The target is a DUF2299 domain-containing protein from the Asgard group.

Target sequence: MIQPNQLVEQYIQLVSKPFQAMPEYDGLESVHMLYETAWVRILVIRSEEKPDCASIEVETSLPLNASRTSCDCDESKAAKELLDGMILHLKYMADLCTQGFQADLVGPDCLWTVSKEFNEIPSEDIFRFLCPPNWREFR

Starting minibinder sequence: DDDYDKIKTFTNPKGRTQTIYFKKDDDGNFYYAMVLFLKDGVITVKATFYKNGSLSIKEIDDDGDETEIYSEEIDDNQ

Every structure and binding outcome here comes from a computed prediction, not from measurement.

## Trial 1: position 10

Changing binder phenylalanine 10 to tyrosine gives much lower predicted affinity than the starting design. Phe10, on the first strand, packs against the target's Leu64 and Cys110, whereas the variant has no reliable bound model. The added hydroxyl may be hard to accommodate there. The edit is dropped.

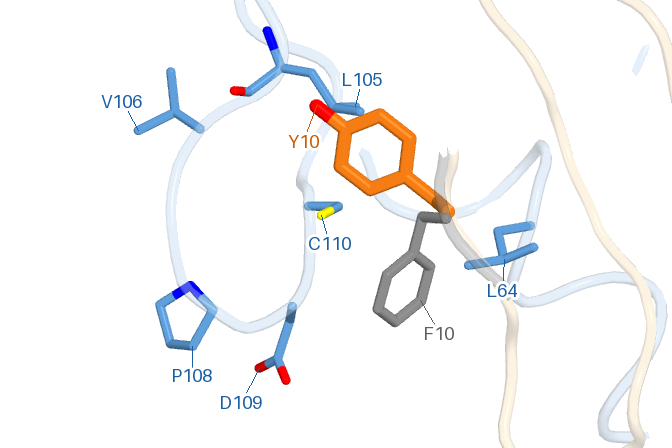
Phenylalanine 10 to tyrosine, laid onto the earlier pose near target Leu64 and Cys110, with the old side chain gray, the new one orange and target residues blue. Only one of the repeated predictions is pictured each time, with dashes for its possible hydrogen bonds; the text follows the consensus of the predictions, so the two can differ.

## Trial 2: positions 29 and 40

Together, binder asparagine 29 to aspartate and aspartate 40 to serine are strongly disfavored by the calculation. Asn29, on the third strand, rests against target Gln102, while Asp40 lies in a loop without lasting target contact. The variant cannot be placed with confidence, and the effects of the two edits cannot be separated. Neither is kept.

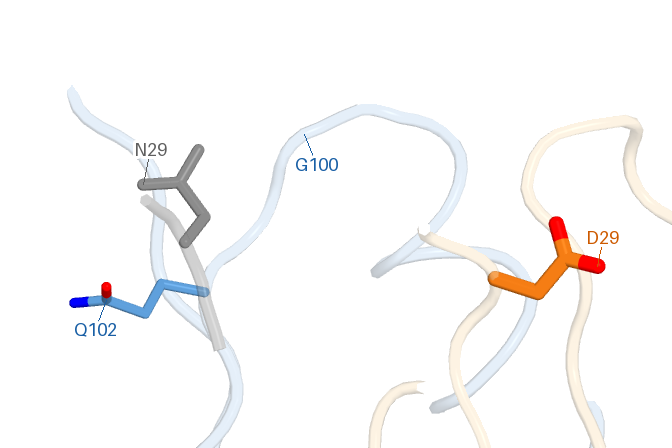
Asparagine 29 to aspartate, laid onto the earlier pose beside target Gly100 and Gln102.

## Trial 3: position 32

Binder tyrosine 32 to methionine is expected to reduce affinity sharply. From the third strand, Tyr32 packs against target Met93, Cys97, Ala103, Trp112 and Val114, and hydrogen-bonds to the backbone of Asp104 and Thr113. No convincing complex emerges with methionine, which suggests that the starting design depends on these interactions. Tyr32 stays.

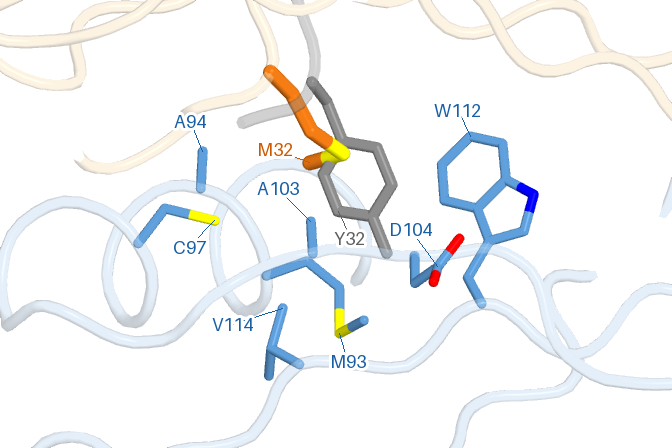
Tyrosine 32 to methionine, shown with target Met93, Cys97, Ala103 and Trp112.

## Trial 4: position 10

With binder phenylalanine 10 to histidine, predicted affinity is higher. His10 keeps the contact with target Cys110 but gives up Leu64. Elsewhere, binder Arg16 gains a salt bridge to target Asp72, and binder Gln18 stops packing against Trp112. A smaller polar ring may suit this spot beside a target loop better than either phenylalanine or tyrosine. This variant becomes the best design so far.

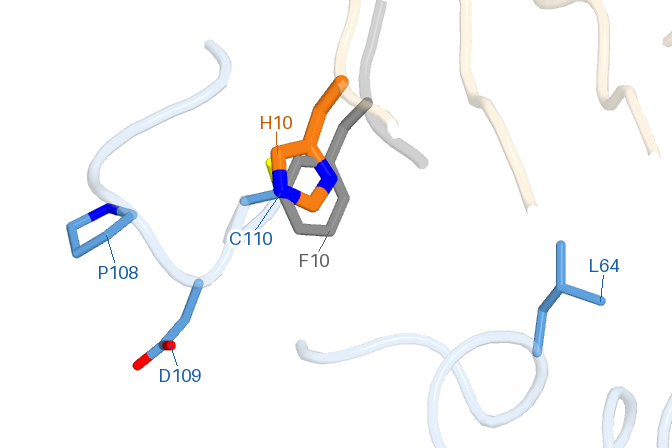
Phenylalanine 10 to histidine, shown with target Leu64, Pro108, Asp109 and Cys110.

## Trial 5: position 32

Binder tyrosine 32 to methionine, now made alongside His10, increases predicted affinity. The binder shifts on the target. Met32 lacks the tyrosine's backbone hydrogen bonds and its contacts with Ala103 and Val114, but retains Cys97 and Trp112 and reaches Met93 and Ala94 on the target helix.

Binder His10 now packs against target Leu105 and hydrogen-bonds to the Gly107 backbone. Binder Lys8 trades its packing and backbone hydrogen bond at Leu105 for packing on Asp104, and binder Lys6 loses its salt bridge to Asp104.

Only His10 distinguishes this variant from that of trial 3, so the effect of Met32 depends on position 10. The histidine plausibly supports a pose in which flexible, nonpolar methionine fits between the target's helix and strand. Met32 is carried forward.

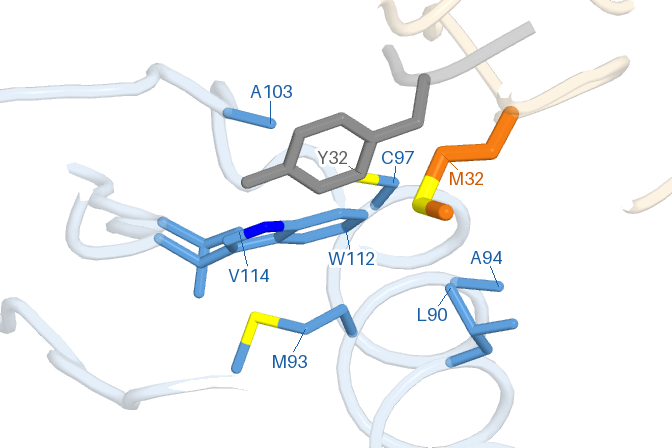
Tyrosine 32 to methionine, shown with target Met93, Ala94, Cys97 and Trp112.

## Trial 6: position 49

Predicted binding is essentially unchanged by binder phenylalanine 49 to leucine. Phe49, on the fourth strand, lies against Leu90 and Ala94 of the target helix, which the shorter leucine only grazes. A smaller hydrophobic side chain appears sufficient here, but it brings no gain, and Phe49 is retained.

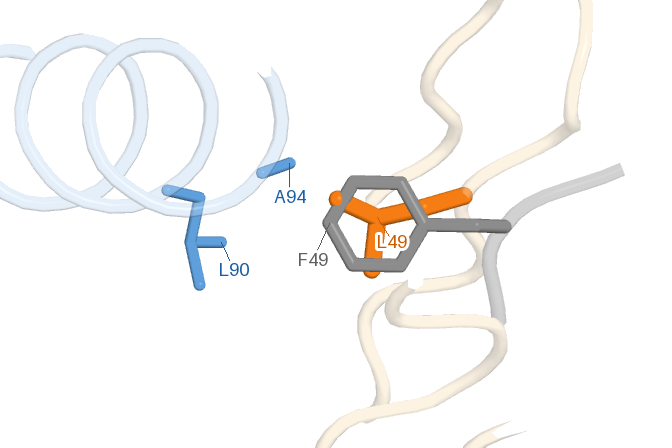
Phenylalanine 49 to leucine, shown with target Leu90 and Ala94.

## Trial 7: positions 12 and 31

The calculation favors binder asparagine 12 to aspartate combined with tyrosine 31 to arginine. Residue 12, on the first strand, only brushes target Pro108 before and after. On the third strand, Tyr31 has marginal contact with target Cys97 and Thr98, whereas Arg31 packs against Thr98. Arginine's long side chain may reach the end of this helix more easily, but neither edit is tested alone, so the credit belongs to the pair. Both enter the best design so far.

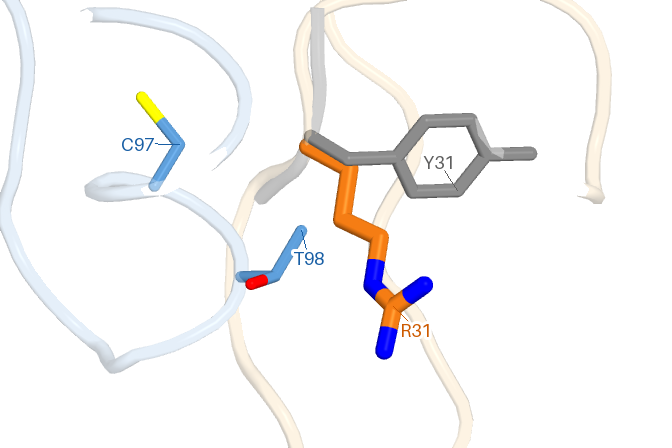
Tyrosine 31 to arginine, shown with target Cys97 and Thr98.

## Trial 8: position 72

Binder glutamate 72 to asparagine leaves predicted affinity about the same. Glu72, on the sixth strand, forms a salt bridge with target Lys91, which the shorter, neutral asparagine hardly reaches. Binder Tyr70 gains packing and a hydrogen bond with that lysine, perhaps compensating, while binder Leu55 loses contact with target Ile87. The edit is not adopted.

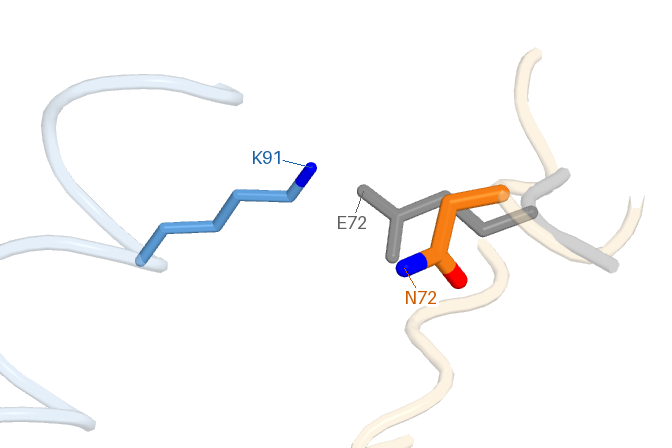
Glutamate 72 to asparagine, shown with target Lys91.

## Trial 9: position 70

Predicted binding is weaker after binder tyrosine 70 to isoleucine. Either side chain packs against target Ile87 from the sixth strand, and binder Ile57 also gains contact with Ile87, so the contacts do not explain the decrease. The broad ring may cover this part of the helix better. Tyr70 remains.

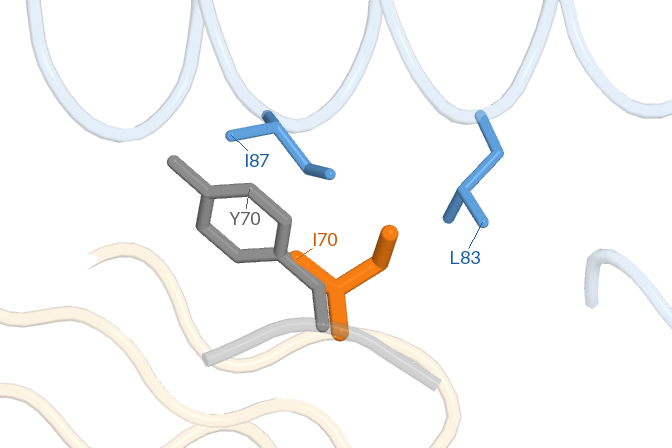
Tyrosine 70 to isoleucine, shown with target Leu83 and Ile87.

## Trial 10: position 72

Binder glutamate 72 to tyrosine causes a large decrease in predicted affinity. Tyr72 packs against target Lys91 in place of the salt bridge. Binder Ile57 gains contact with target Ile87, but the third strand loses the Asn29 hydrogen bond to the target's Thr98 backbone, Arg31 packing on Thr98 and Met32 packing on Met93. Because asparagine is tolerated here, lost charge alone is an unlikely cause; the bulky ring may instead unsettle the fit along the helix. Glu72 is kept.

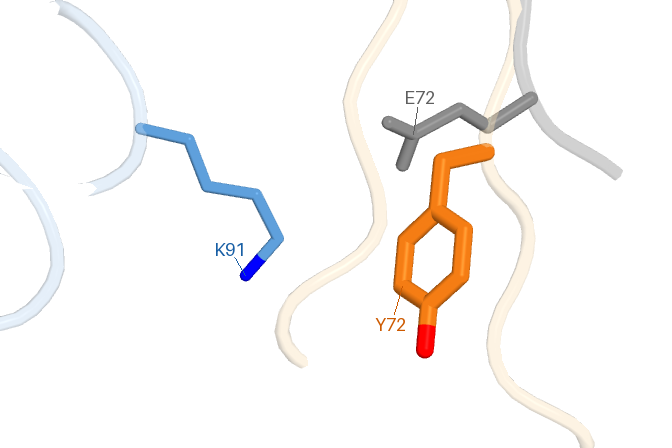
Glutamate 72 to tyrosine, shown with target Lys91.

## Trial 11: position 57

The calculation is indifferent to binder isoleucine 57 to leucine. Ile57, on the fifth strand, packs against target Met86, and leucine touches both Met86 and Ile87. These similarly sized aliphatic side chains seem to suit the nonpolar helix face about equally, despite the extra contact. The best design so far keeps Ile57.

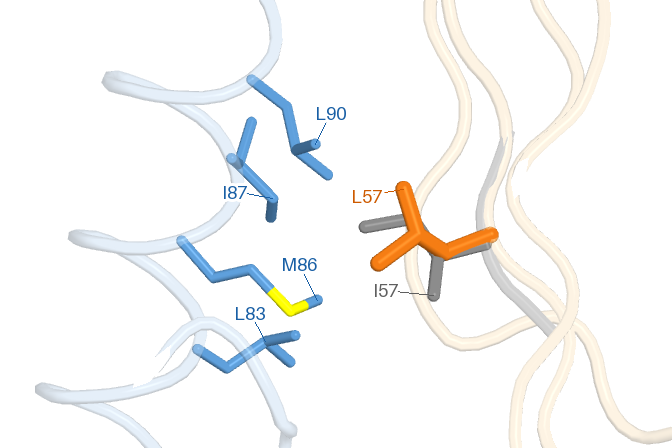
Isoleucine 57 to leucine, shown with target Leu83, Met86, Ile87 and Leu90.

## Trial 12: position 16

For binder arginine 16 to methionine, predicted affinity holds roughly steady. By this stage Arg16, on the second strand, rests on target Ala66 and no longer forms its earlier salt bridge. Methionine packs against target Arg68 instead, and binder Ile57 picks up contact with Ile87. The positive charge appears dispensable, although the edit offers no advantage and is set aside.

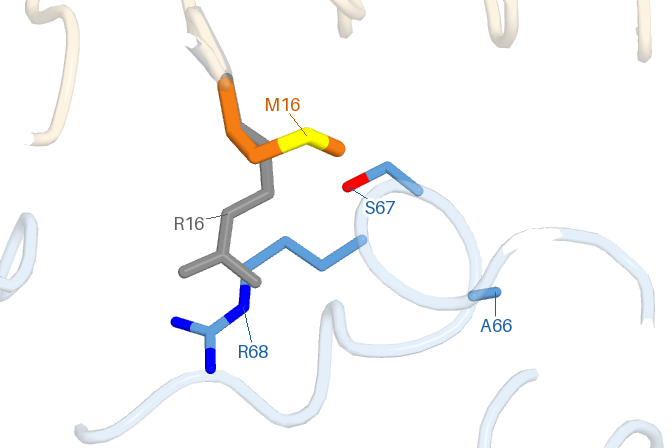
Arginine 16 to methionine, shown with target Ala66, Ser67 and Arg68.

## Trial 13: positions 32 and 53

Predicted binding is far weaker with binder methionine 32 to lysine and glycine 53 to leucine. Met32 sits among target Met93, Ala94, Cys97 and Trp112, while Gly53, on the fifth strand, makes no persistent target contact. The variant yields no dependable pose. Burying a charge among nonpolar residues could be costly, as could replacing a glycine whose flexibility the fold may need, and this trial cannot distinguish the two. Both edits are discarded.

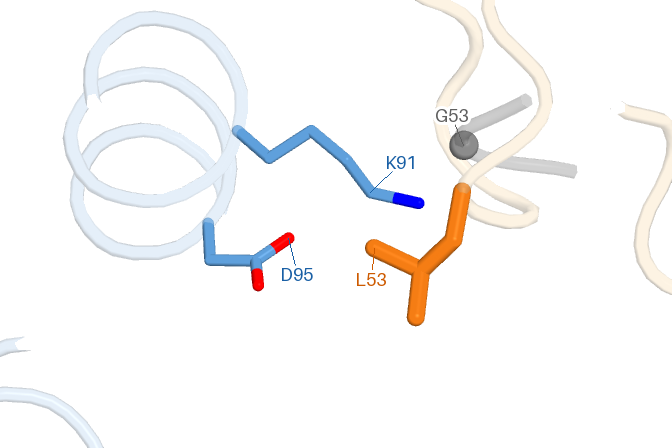
Glycine 53 to leucine, laid onto the earlier pose near target Lys91 and Asp95.

## Trial 14: position 49

Binder phenylalanine 49 to glutamine is expected to reduce affinity greatly. Gln49 hydrogen-bonds to target Asp95 but gives up the packing on Leu90 and Ala94. Binder Arg31, Leu55 and Ile57 lose contact with target Thr98, Ile87 and Met86, respectively, although Ile57 gains Ile87 and binder Gln18 gains Trp112. Since leucine is tolerated here, the position seems to need hydrophobic character more than an aromatic ring. Phe49 stays.

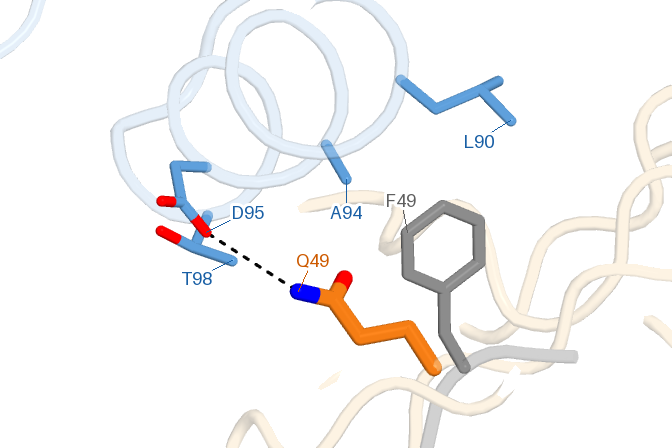
Phenylalanine 49 to glutamine, shown with target Leu90, Ala94 and Asp95.

## Trial 15: positions 31 and 57

When binder arginine 31 to glutamine is paired with isoleucine 57 to phenylalanine, predicted affinity is lower. Where Arg31 packs on target Thr98 alone, Gln31 packs against Cys97 and Thr98 and hydrogen-bonds to their backbone. Phe57 exchanges target Met86 for Leu83, Ile87 and Leu90. However, binder Asn29 loses its hydrogen bond to Thr98, and Met32 loses Cys97. The new contacts may come at their neighbours' expense, though neither edit can be singled out. Neither is carried forward.

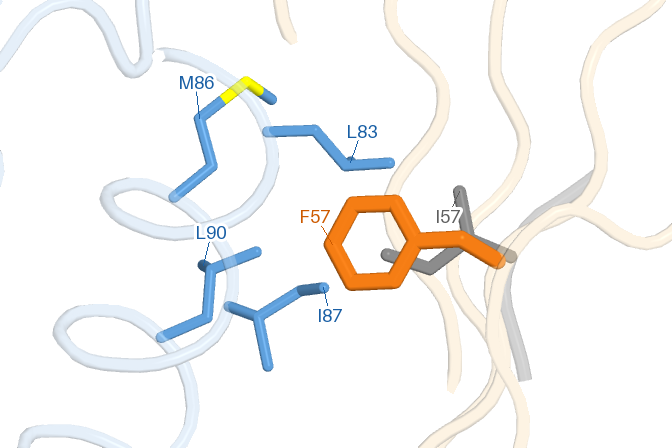
Isoleucine 57 to phenylalanine, shown with target Leu83, Met86, Ile87 and Leu90.

## Trial 16: position 29

Binder asparagine 29 to phenylalanine has little effect on predicted binding. Asn29 hydrogen-bonds to the target's Thr98 backbone and rests against Gly100, where the helix gives way to a loop. Phenylalanine loses that bond but lies against Gln99 and Gly100, apparently an even exchange. Asn29 is retained.

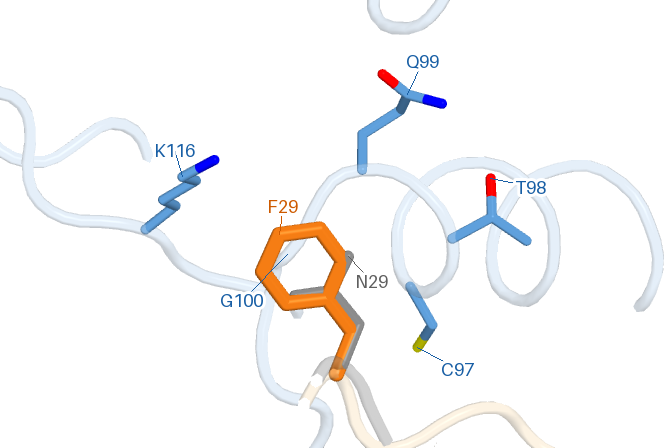
Asparagine 29 to phenylalanine, shown with target Thr98, Gln99 and Gly100.

## Trial 17: positions 20 and 31

Binder isoleucine 20 to lysine, together with arginine 31 to glutamate, is heavily disfavored by the calculation. Ile20, on the second strand, packs against target Leu105 and Trp112, and Arg31 against Thr98. No trustworthy complex is obtained for the variant. A lysine would probably sit poorly on that hydrophobic patch, but the charge reversal at position 31 may also be responsible. Both edits are dropped.

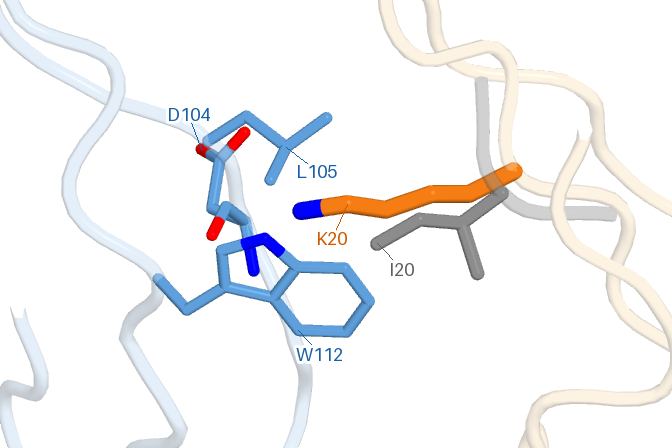
Isoleucine 20 to lysine, laid onto the earlier pose near target Asp104, Leu105 and Trp112.

## Final design

The best design overall comes from trial 7 and carries phenylalanine 10 to histidine, asparagine 12 to aspartate, tyrosine 31 to arginine and tyrosine 32 to methionine. Its predicted affinity is much higher than that of the starting design, and its interface is modelled with confidence.

Final sequence: DDDYDKIKTHTDPKGRTQTIYFKKDDDGNFRMAMVLFLKDGVITVKATFYKNGSLSIKEIDDDGDETEIYSEEIDDNQ

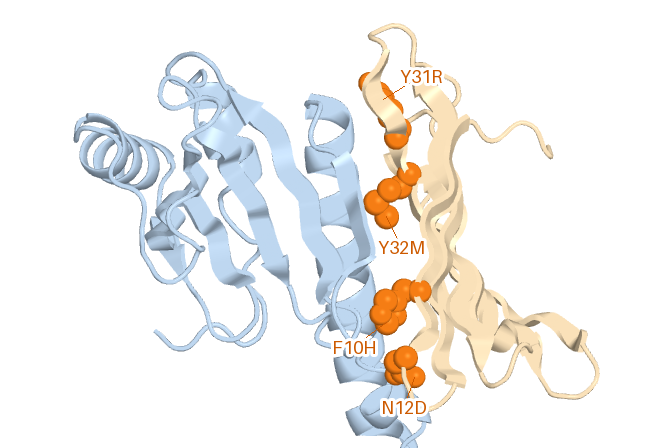
The whole final complex, with the target pale blue, the binder pale orange and side chains that differ from the start as orange spheres.

The predictions favor a binder that lays nonpolar side chains across the target helix from Leu83 to Cys97 and the neighbouring strands bearing Ala103, Leu105 and Trp112. Binder Ile20, Phe22 and Val35 cover the strands, Met32 spans helix and strand, and Phe37, Val45, Phe49, Leu55, Ile57, Ile69 and Tyr70 line the helix. Position 49 accepts phenylalanine or leucine, position 57 accepts isoleucine or leucine, and position 70 prefers tyrosine to isoleucine. Methionine is favored at 32 when position 10 holds histidine, but not when it holds phenylalanine.

Around this core, the predictions favor binder His10 beside the target's Gly107 loop, and Asp12 with Arg31 as a pair. Binder Lys8 and Glu72 form salt bridges with target Asp104 and Lys91, although the latter can be given up without predicted cost, and positions 16 and 29 tolerate nonpolar replacements. The calculation argues against tyrosine at 10 or 72 and glutamine at 49. Lysine at the hydrophobic positions 20 and 32 also looks best avoided, though that evidence comes only from paired edits.